Nanobody variants against an ABM domain-containing protein

The target is an ABM domain-containing protein from Gammaproteobacteria: MEQVIEMVSFKLIEGTSAQTYIAASEQSQAFVASQPGFLYRSLSHDAASDSWTDVVYWQDMEAAKKAGEQFKSHADCQPLMALIEPNSVDMRHQLIKMSSCNS

The starting nanobody, numbered sequentially rather than by an antibody scheme, is: EVQLVESGGGLVQPGGSLRLSCAASGFTSDGGIWSWVRQAPGKGLEWVATILEFLDQIDYVDSVKGRFTISRDNAKKSLYLQMNSLRAEDTAVYYCAKREFGIPGKSYRGQGTLVTVSS

In silico complex, binder last:
């Protein structure tokens, strides 16, 4: 099965500092890392557009889909989702066709 | 029947202090984002301070940093704003607000308490 990149881009609700969002993202990490098929996660910020991107690598599409379904209801993920501006989310799942991962 | 009720506003001289309180009732779950927002006469709403429940992350608008302190008392279901070194530009109706966790998280705002800073 081909690995999957999950890319979620968004903006934060007014009054949310980077430190606050990073803390909420870190609180969700134990749940995310425990999901079957989890490979890697990074959170990034583009200062020019003031937008954030959460990238997660999954072993396959089914792993990504199942994790996403559980993420929405998991208590450790609630603070993170509450800080995201609802109409700003762009989410994509793509099949990885080449990777330069080091061994 | 969710209610947020603000109190503690009043008239104060520049450099003075006030402590605002917000009593919450009727919420069916714990957790959320608590905020103070204010509206100066003839102006729009301005966000002032936020506390993220459970993580104790606190944010302030730059104009109040070092002068205002947001806090909670979980046992009393209350939110507070300690306002020190008040300035004329702090004159506004101050509102307590809460966004619940959830999808979508419901948002609530009280009716406000007036703070007037005038010599």
């Amino acid at each position: 099965m081909e690995q999957v990149i999950e890319m979620v881009s968004f903006k934060l609700i007014e009054g949310t500092s980077a430190q606050t969002y990073i803390a909420a993202s870190e609180q969700s990490q134990a749940f995310v890392a425990s999901q079957p098929g989890f490979l890697y996660r990074s959170l990034s910020h583009d200062a020019a557009s003031d937008s954030w991107t959460d990238v997660v690598y999954w072993q396959d599409m089914e792993a990504a889909k199942k994790a996403g379904e559980q993420f929405k209801s998991h208590a450790d993920c609630q603070p993170l989702m509450a800080l995201i501006e609802p109409n700003s989310v762009d989410m994509r799942h793509q099949l990885i066709k080449m990777s330069s991962c080091n061994s | 029947e969710v209610q947020l009720v603000e109190s503690g506003g009043g008239l104060v001289q520049p450099g003075g202090s006030l402590r605002l309180s917000c009593a919450a009732s009727g919420f069916t779950s714990d957790g959320g984002i608590w905020s103070w927002v204010r509206q100066a006469p003839g102006k729009g709403l301005e966000w002032v301070a936020t506390i993220l429940e459970f993580l104790d992350q606190i944010d302030y608008v730059d104009s109040v940093k070092g002068r205002f302190t947001i806090s909670r008392d979980n046992a009393k279901k209350s939110l507070y704003l300690q306002m020190n070194s008040l300035r004329a530009e702090d004159t506004a109706v101050y509102y307590c607000a809460k966004r619940e966790f959830g999808i979508p998280g419901k948002s609530y705002r009280g009716q406000g308490t007036l703070v007037t800073v005038s010599s």

All structures and outcomes here are computed predictions, and none comes from an experiment.

With p.Trp34Tyr + p.Ile103Glu, the predicted association with the target seems to hold. Binder position 34, in CDR1, has no steady target contact with either side chain. In CDR3, Ile103 rests against target Met81, and glutamate gives up that contact, which suggests it is dispensable. The starting nanobody remains the parent sequence, the best design so far and the basis for the next.

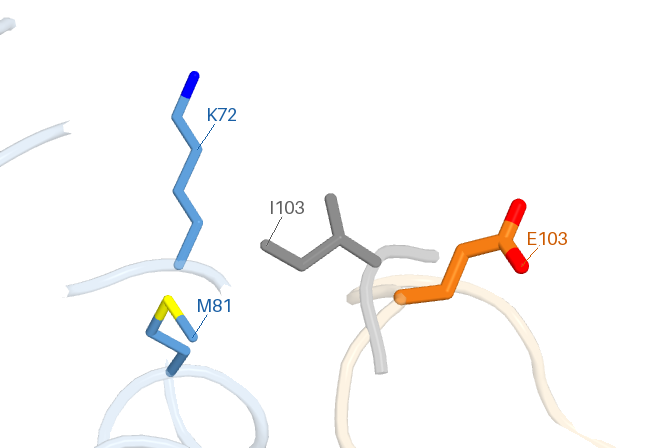
Close-up of p.Ile103Glu, with the old side chain in gray, the new one in orange and target Lys72 and Met81 in blue. These views use one predicted model apiece and draw its polar contacts as dashes; the text goes by what most predictions agree on, which may be fewer bonds.

The mutation p.Ile33Arg is predicted to render the binder far less potent than the parent sequence. Ile33 in CDR1 lies against target Ala82 and Leu83, whereas the arginine design has no reliable bound pose. A long, charged side chain probably suits this nonpolar helix surface poorly.

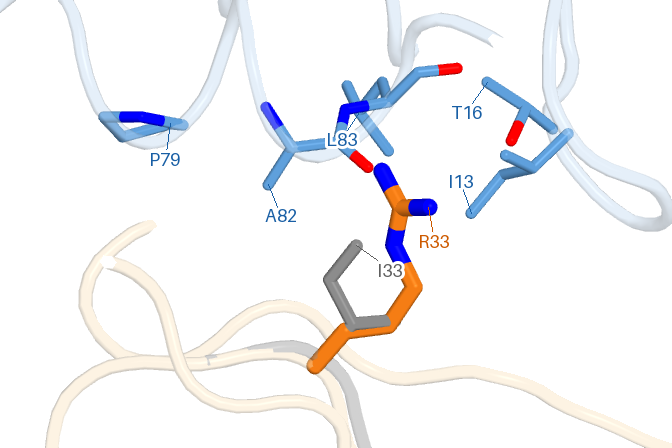
p.Ile33Arg overlaid on the parent pose, with target Ile13, Ala82 and Leu83.

The mutation p.Phe54Val reads as a gain for predicted binding. Phe54 in CDR2 has no lasting target contact, while valine meets target Pro79. The smaller, branched side chain may fit against the proline ring more easily. This design becomes the parent sequence.

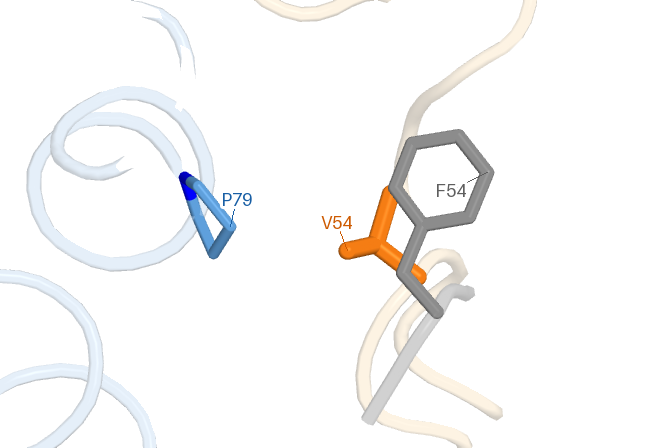
p.Phe54Val with target Pro79.

With p.Asp59Glu + p.Arg99Lys, the modelled association seems to deteriorate sharply. Asp59 in CDR2 hydrogen-bonds to target Ser17 and Thr20, including the Ser17 backbone, and Arg99 in CDR3 touches target Pro86. Both mutations preserve charge, yet the binder can no longer be placed with confidence. Side-chain geometry probably matters, though neither mutation can be blamed alone.

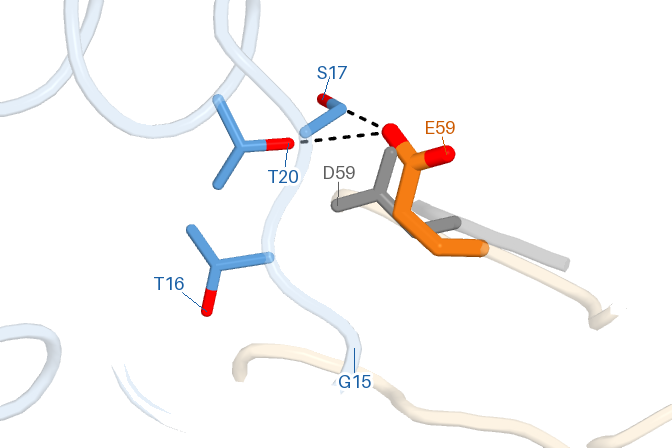
p.Asp59Glu with target Gly15, Thr16, Ser17 and Thr20.

The mutation p.Leu55Asn is expected to make the binder much less potent. Leu55 in CDR2 spans target Ala23, Ala24, Gln27 and Pro79, linking two helical stretches. Asparagine is similar in size but polar, and the lack of a dependable complex suggests that this patch needs a hydrophobic partner.

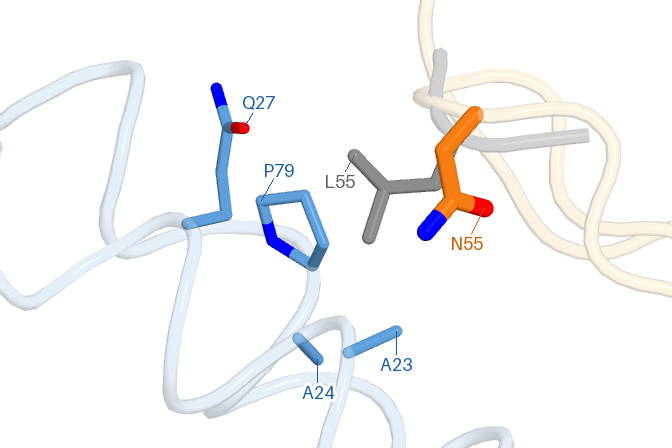
p.Leu55Asn overlaid on the parent pose, with target Ala23, Ala24, Gln27 and Pro79.

The mutation p.Ile33Asn amounts to a large loss for computed binding. In the current parent sequence, Ile33 touches target Ala82; with asparagine, the bound arrangement is uncertain. Since a small neutral residue fares poorly here as arginine does, lost nonpolar contact is a likelier common cause than bulk or charge.

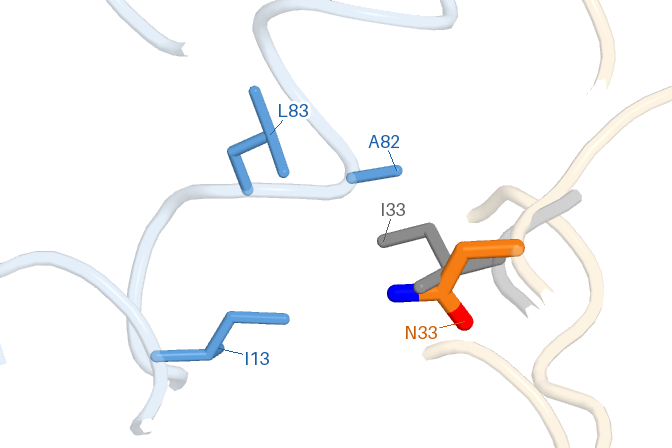
p.Ile33Asn overlaid on the parent pose, with target Ile13, Ala82 and Leu83.

With p.Ser107Glu, the predicted association appears about the same. Neither serine nor glutamate at this CDR3 position makes steady contact with the target, which may be why the added charge is tolerated. The mutation is not carried forward.

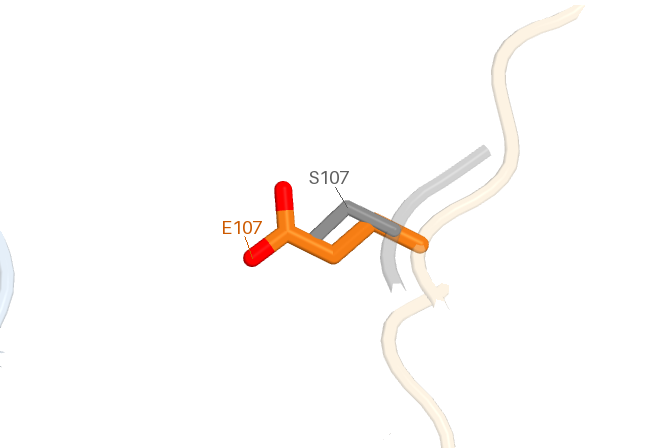
p.Ser107Glu, with no target residue close enough to be drawn.

The pair p.Val54Glu + p.Asp59Tyr is predicted to leave the binder far less potent. It puts a charge where binder Val54 meets target Pro79, and a bulky ring where binder Asp59 bonds to target Ser17 and Thr20. No trustworthy pose results, and either mutation could be responsible.

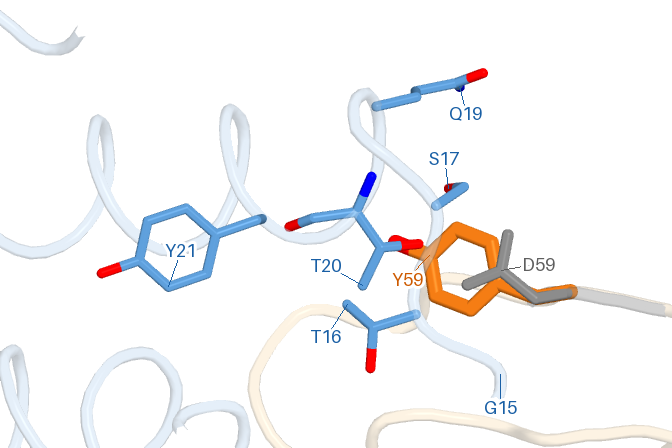
p.Asp59Tyr overlaid on the parent pose, with target residues including Ser17 and Thr20.

The mutation p.Leu52Ile counts as a gain for modelled binding. Leu52 in CDR2 touches target Pro79 and Leu83, and isoleucine keeps only the Leu83 contact. However, binder Ile33 now reaches target Leu83, and binder Gln57 gains packing against target Gln19 and a hydrogen bond to Thr20. Branching closer to the backbone may let these neighbours settle more snugly. The new parent sequence carries both Ile52 and Val54.

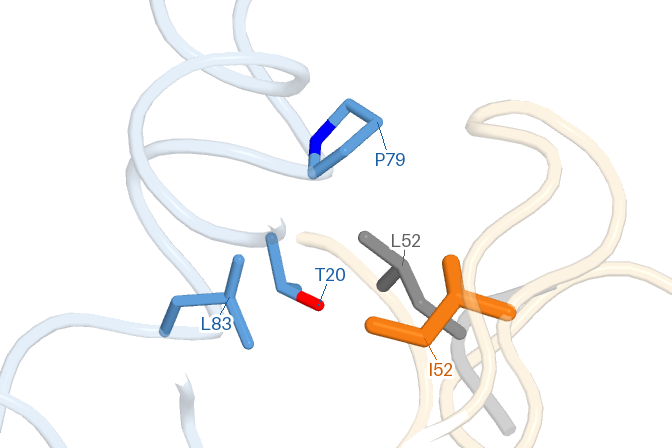
p.Leu52Ile with target Thr20, Pro79 and Leu83.

With p.Leu55Asp, the computed association seems to weaken greatly. The leucine covers target Ala23, Ala24, Gln27 and Pro79, while the aspartate design finds no convincing placement. Burying a carboxylate on a mostly nonpolar surface is costly, and together with the asparagine result this points to a need for hydrophobic packing.

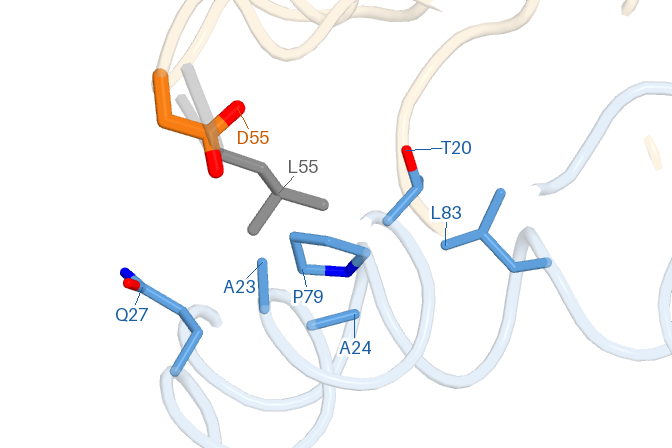
p.Leu55Asp overlaid on the parent pose, with target Ala23, Ala24, Gln27 and Pro79.

The mutation p.Phe101Asn is expected to render the binder far less potent than the parent sequence. Phe101 in CDR3 lies across target Gln78, Pro79 and Ala82. Asparagine yields no reliable complex, probably because a short amide cannot replace the ring's broad nonpolar face.

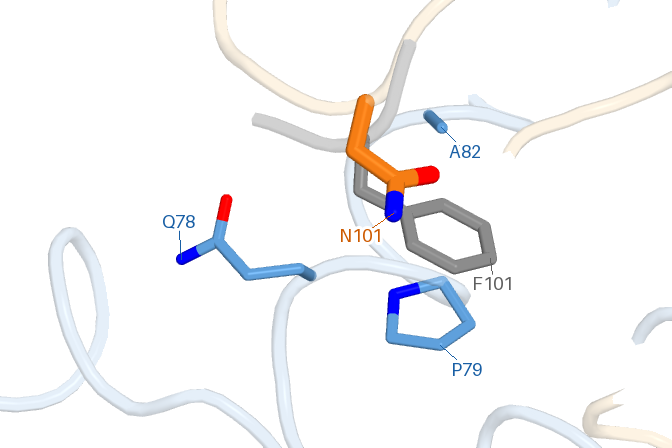
p.Phe101Asn with target Gln78, Pro79 and Ala82.

The mutation p.Asp59Trp reads as a heavy loss for predicted binding. Tryptophan cannot accept the hydrogen bonds that aspartate receives from target Ser17 and Thr20, and the binder's position becomes uncertain. As a single mutation, it shows that position 59 is sensitive in its own right.

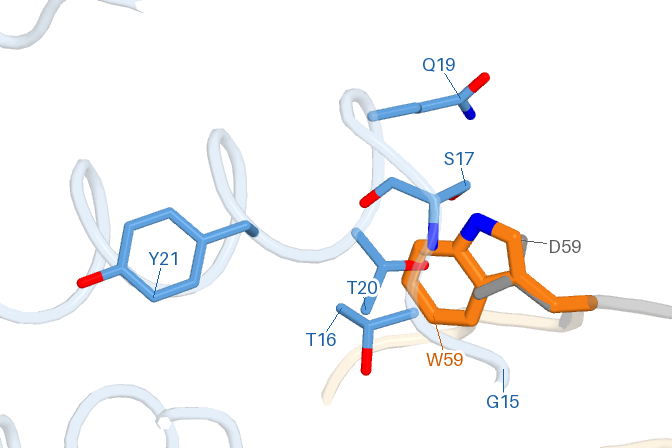
p.Asp59Trp overlaid on the parent pose, with target residues including Ser17 and Thr20.

With p.Phe101Met, the modelled association seems to deteriorate severely. Methionine still touches target Gln78, Pro79 and Ala82, as phenylalanine does, but the backbone of binder Gly102 loses its hydrogen bond to target Gln78. Being hydrophobic is apparently not enough: the flat, rigid ring may pack better and help hold the loop in place.

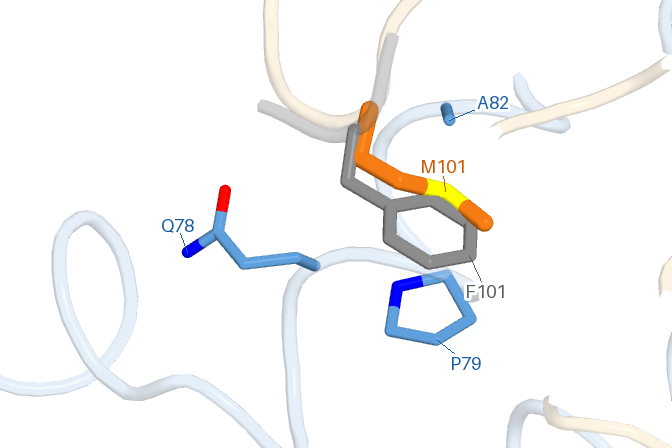
p.Phe101Met with target Gln78, Pro79 and Ala82.

The pair p.Gln57Leu + p.Phe101His is predicted to make the binder much less potent. Gln57 in CDR2 hydrogen-bonds to target Gln19 and Thr20, which a leucine side chain cannot do, and also touches target Ala23. Histidine offers a smaller, more polar ring to target Gln78, Pro79 and Ala82. The design has no dependable pose, and the two effects cannot be separated.

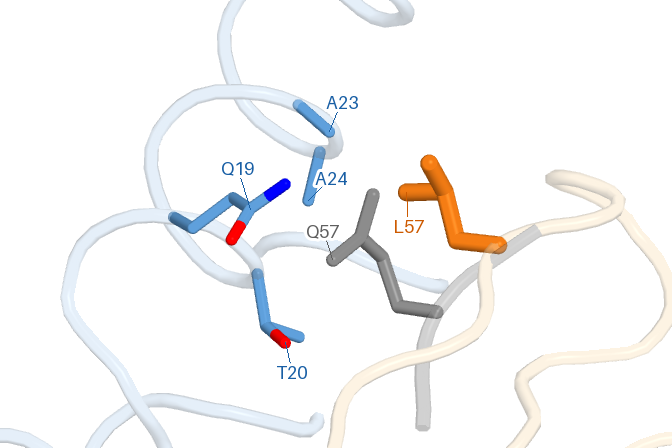
p.Gln57Leu with target Gln19, Thr20, Ala23 and Ala24.

The pair p.Gly31Asp + p.Pro104Gly comes out as a gain for computed binding. Neither position 31 in CDR1 nor position 104 in CDR3 holds a target contact before or after. The backbone hydrogen bond from binder Gly102 to target Gln78, however, switches to that residue's backbone. Replacing proline may free the loop to adjust, but neither mutation is tried alone. Both enter the parent sequence.

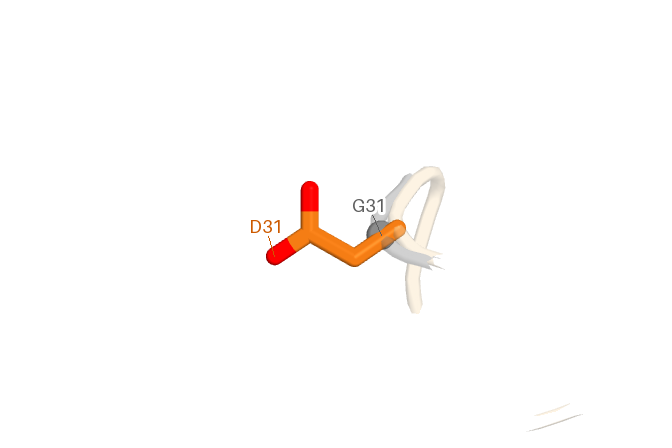
p.Gly31Asp, with no target residue close enough to be drawn.

With p.Asp59Gln, the predicted association seems to fall off steeply. Glutamine can form hydrogen bonds, yet no credible complex emerges. It is longer than aspartate and uncharged, so it probably cannot reproduce the bonds to target Ser17 and Thr20.

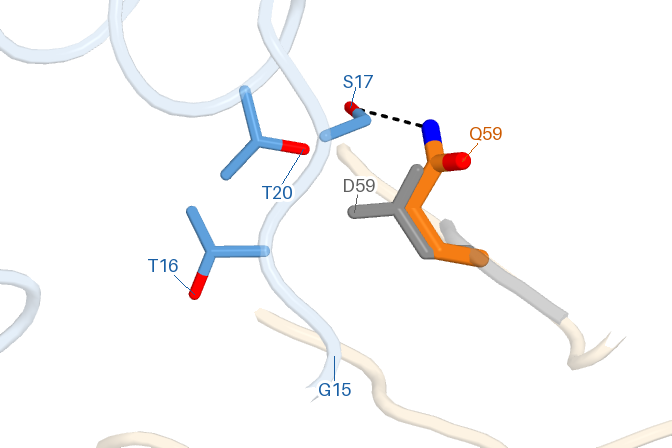
p.Asp59Gln with target Gly15, Thr16, Ser17 and Thr20.

The mutation p.Asp59Pro is expected to leave the binder far less potent. Proline has no side-chain acceptor for target Ser17 and Thr20 and may also distort the binder's backbone. The bound pose is again unresolved.

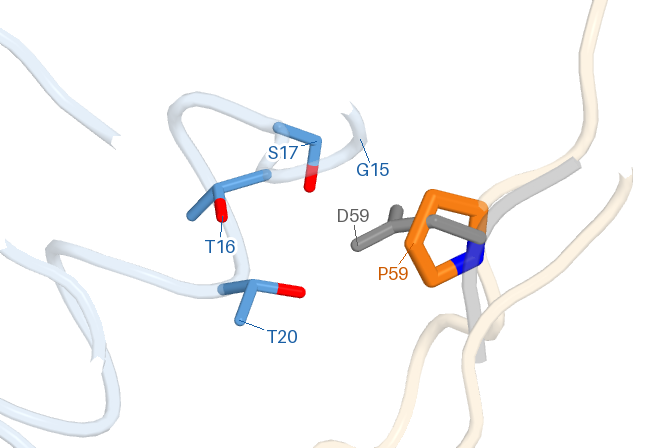
p.Asp59Pro overlaid on the parent pose, with target Gly15, Thr16, Ser17 and Thr20.

The mutation p.Ile52Tyr amounts to a large loss for modelled binding. Tyrosine keeps the contact with target Leu83 and adds Thr20, while binder Ile103 gains target Pro86. In exchange, binder Ile33 leaves target Leu83, and binder Gln57 and Gly102 lose their hydrogen bonds to target Thr20 and Gln78, respectively. The larger ring probably pushes the surrounding interface out of register.

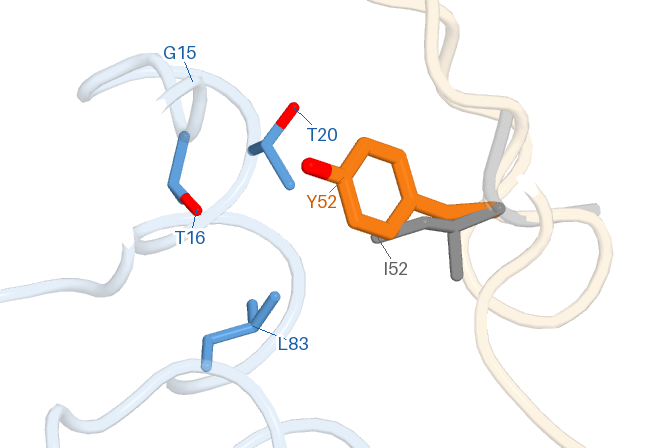
p.Ile52Tyr with target Gly15, Thr16, Thr20 and Leu83.

The best design overall is p.Gly31Asp + p.Leu52Ile + p.Phe54Val + p.Pro104Gly, which has a confidently modelled interface and is predicted to bind far better than the starting nanobody: EVQLVESGGGLVQPGGSLRLSCAASGFTSDDGIWSWVRQAPGKGLEWVATIIEVLDQIDYVDSVKGRFTISRDNAKKSLYLQMNSLRAEDTAVYYCAKREFGIGGKSYRGQGTLVTVSS

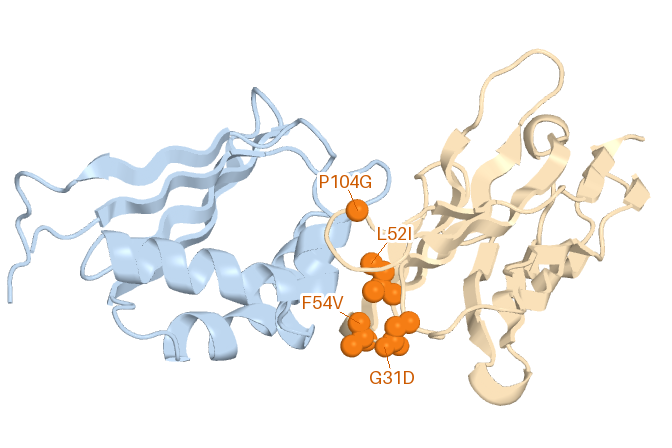
The final complex, with the target in pale blue, the binder in pale orange and the side chains that differ from the start as orange spheres.

The predictions favor a binder that covers the target's helices with closely fitted hydrophobic side chains. Binder Ile33 and Ile52 serve the patch at target Ala82 and Leu83, a compact Val54 meets target Pro79, and binder Leu55 bridges from that proline to target Ala23, Ala24 and Gln27. Binder position 101 does best with a phenyl ring over target Gln78, Pro79 and Ala82.

On the polar side, they favor the short carboxylate of binder Asp59 at target Ser17 and Thr20. Hydrogen bonds from binder Gln57 to target Thr20, and between the backbones of binder Gly102 and target Gln78, accompany the better designs, though their contributions are not isolated. Binder positions 34, 103 and 107 tolerate the mutations tried. The changes to avoid in the binder are polar or charged residues at 33 and 55, large aromatic rings at 52 and 54, and replacements of Asp59 or Phe101, even by chemically similar residues.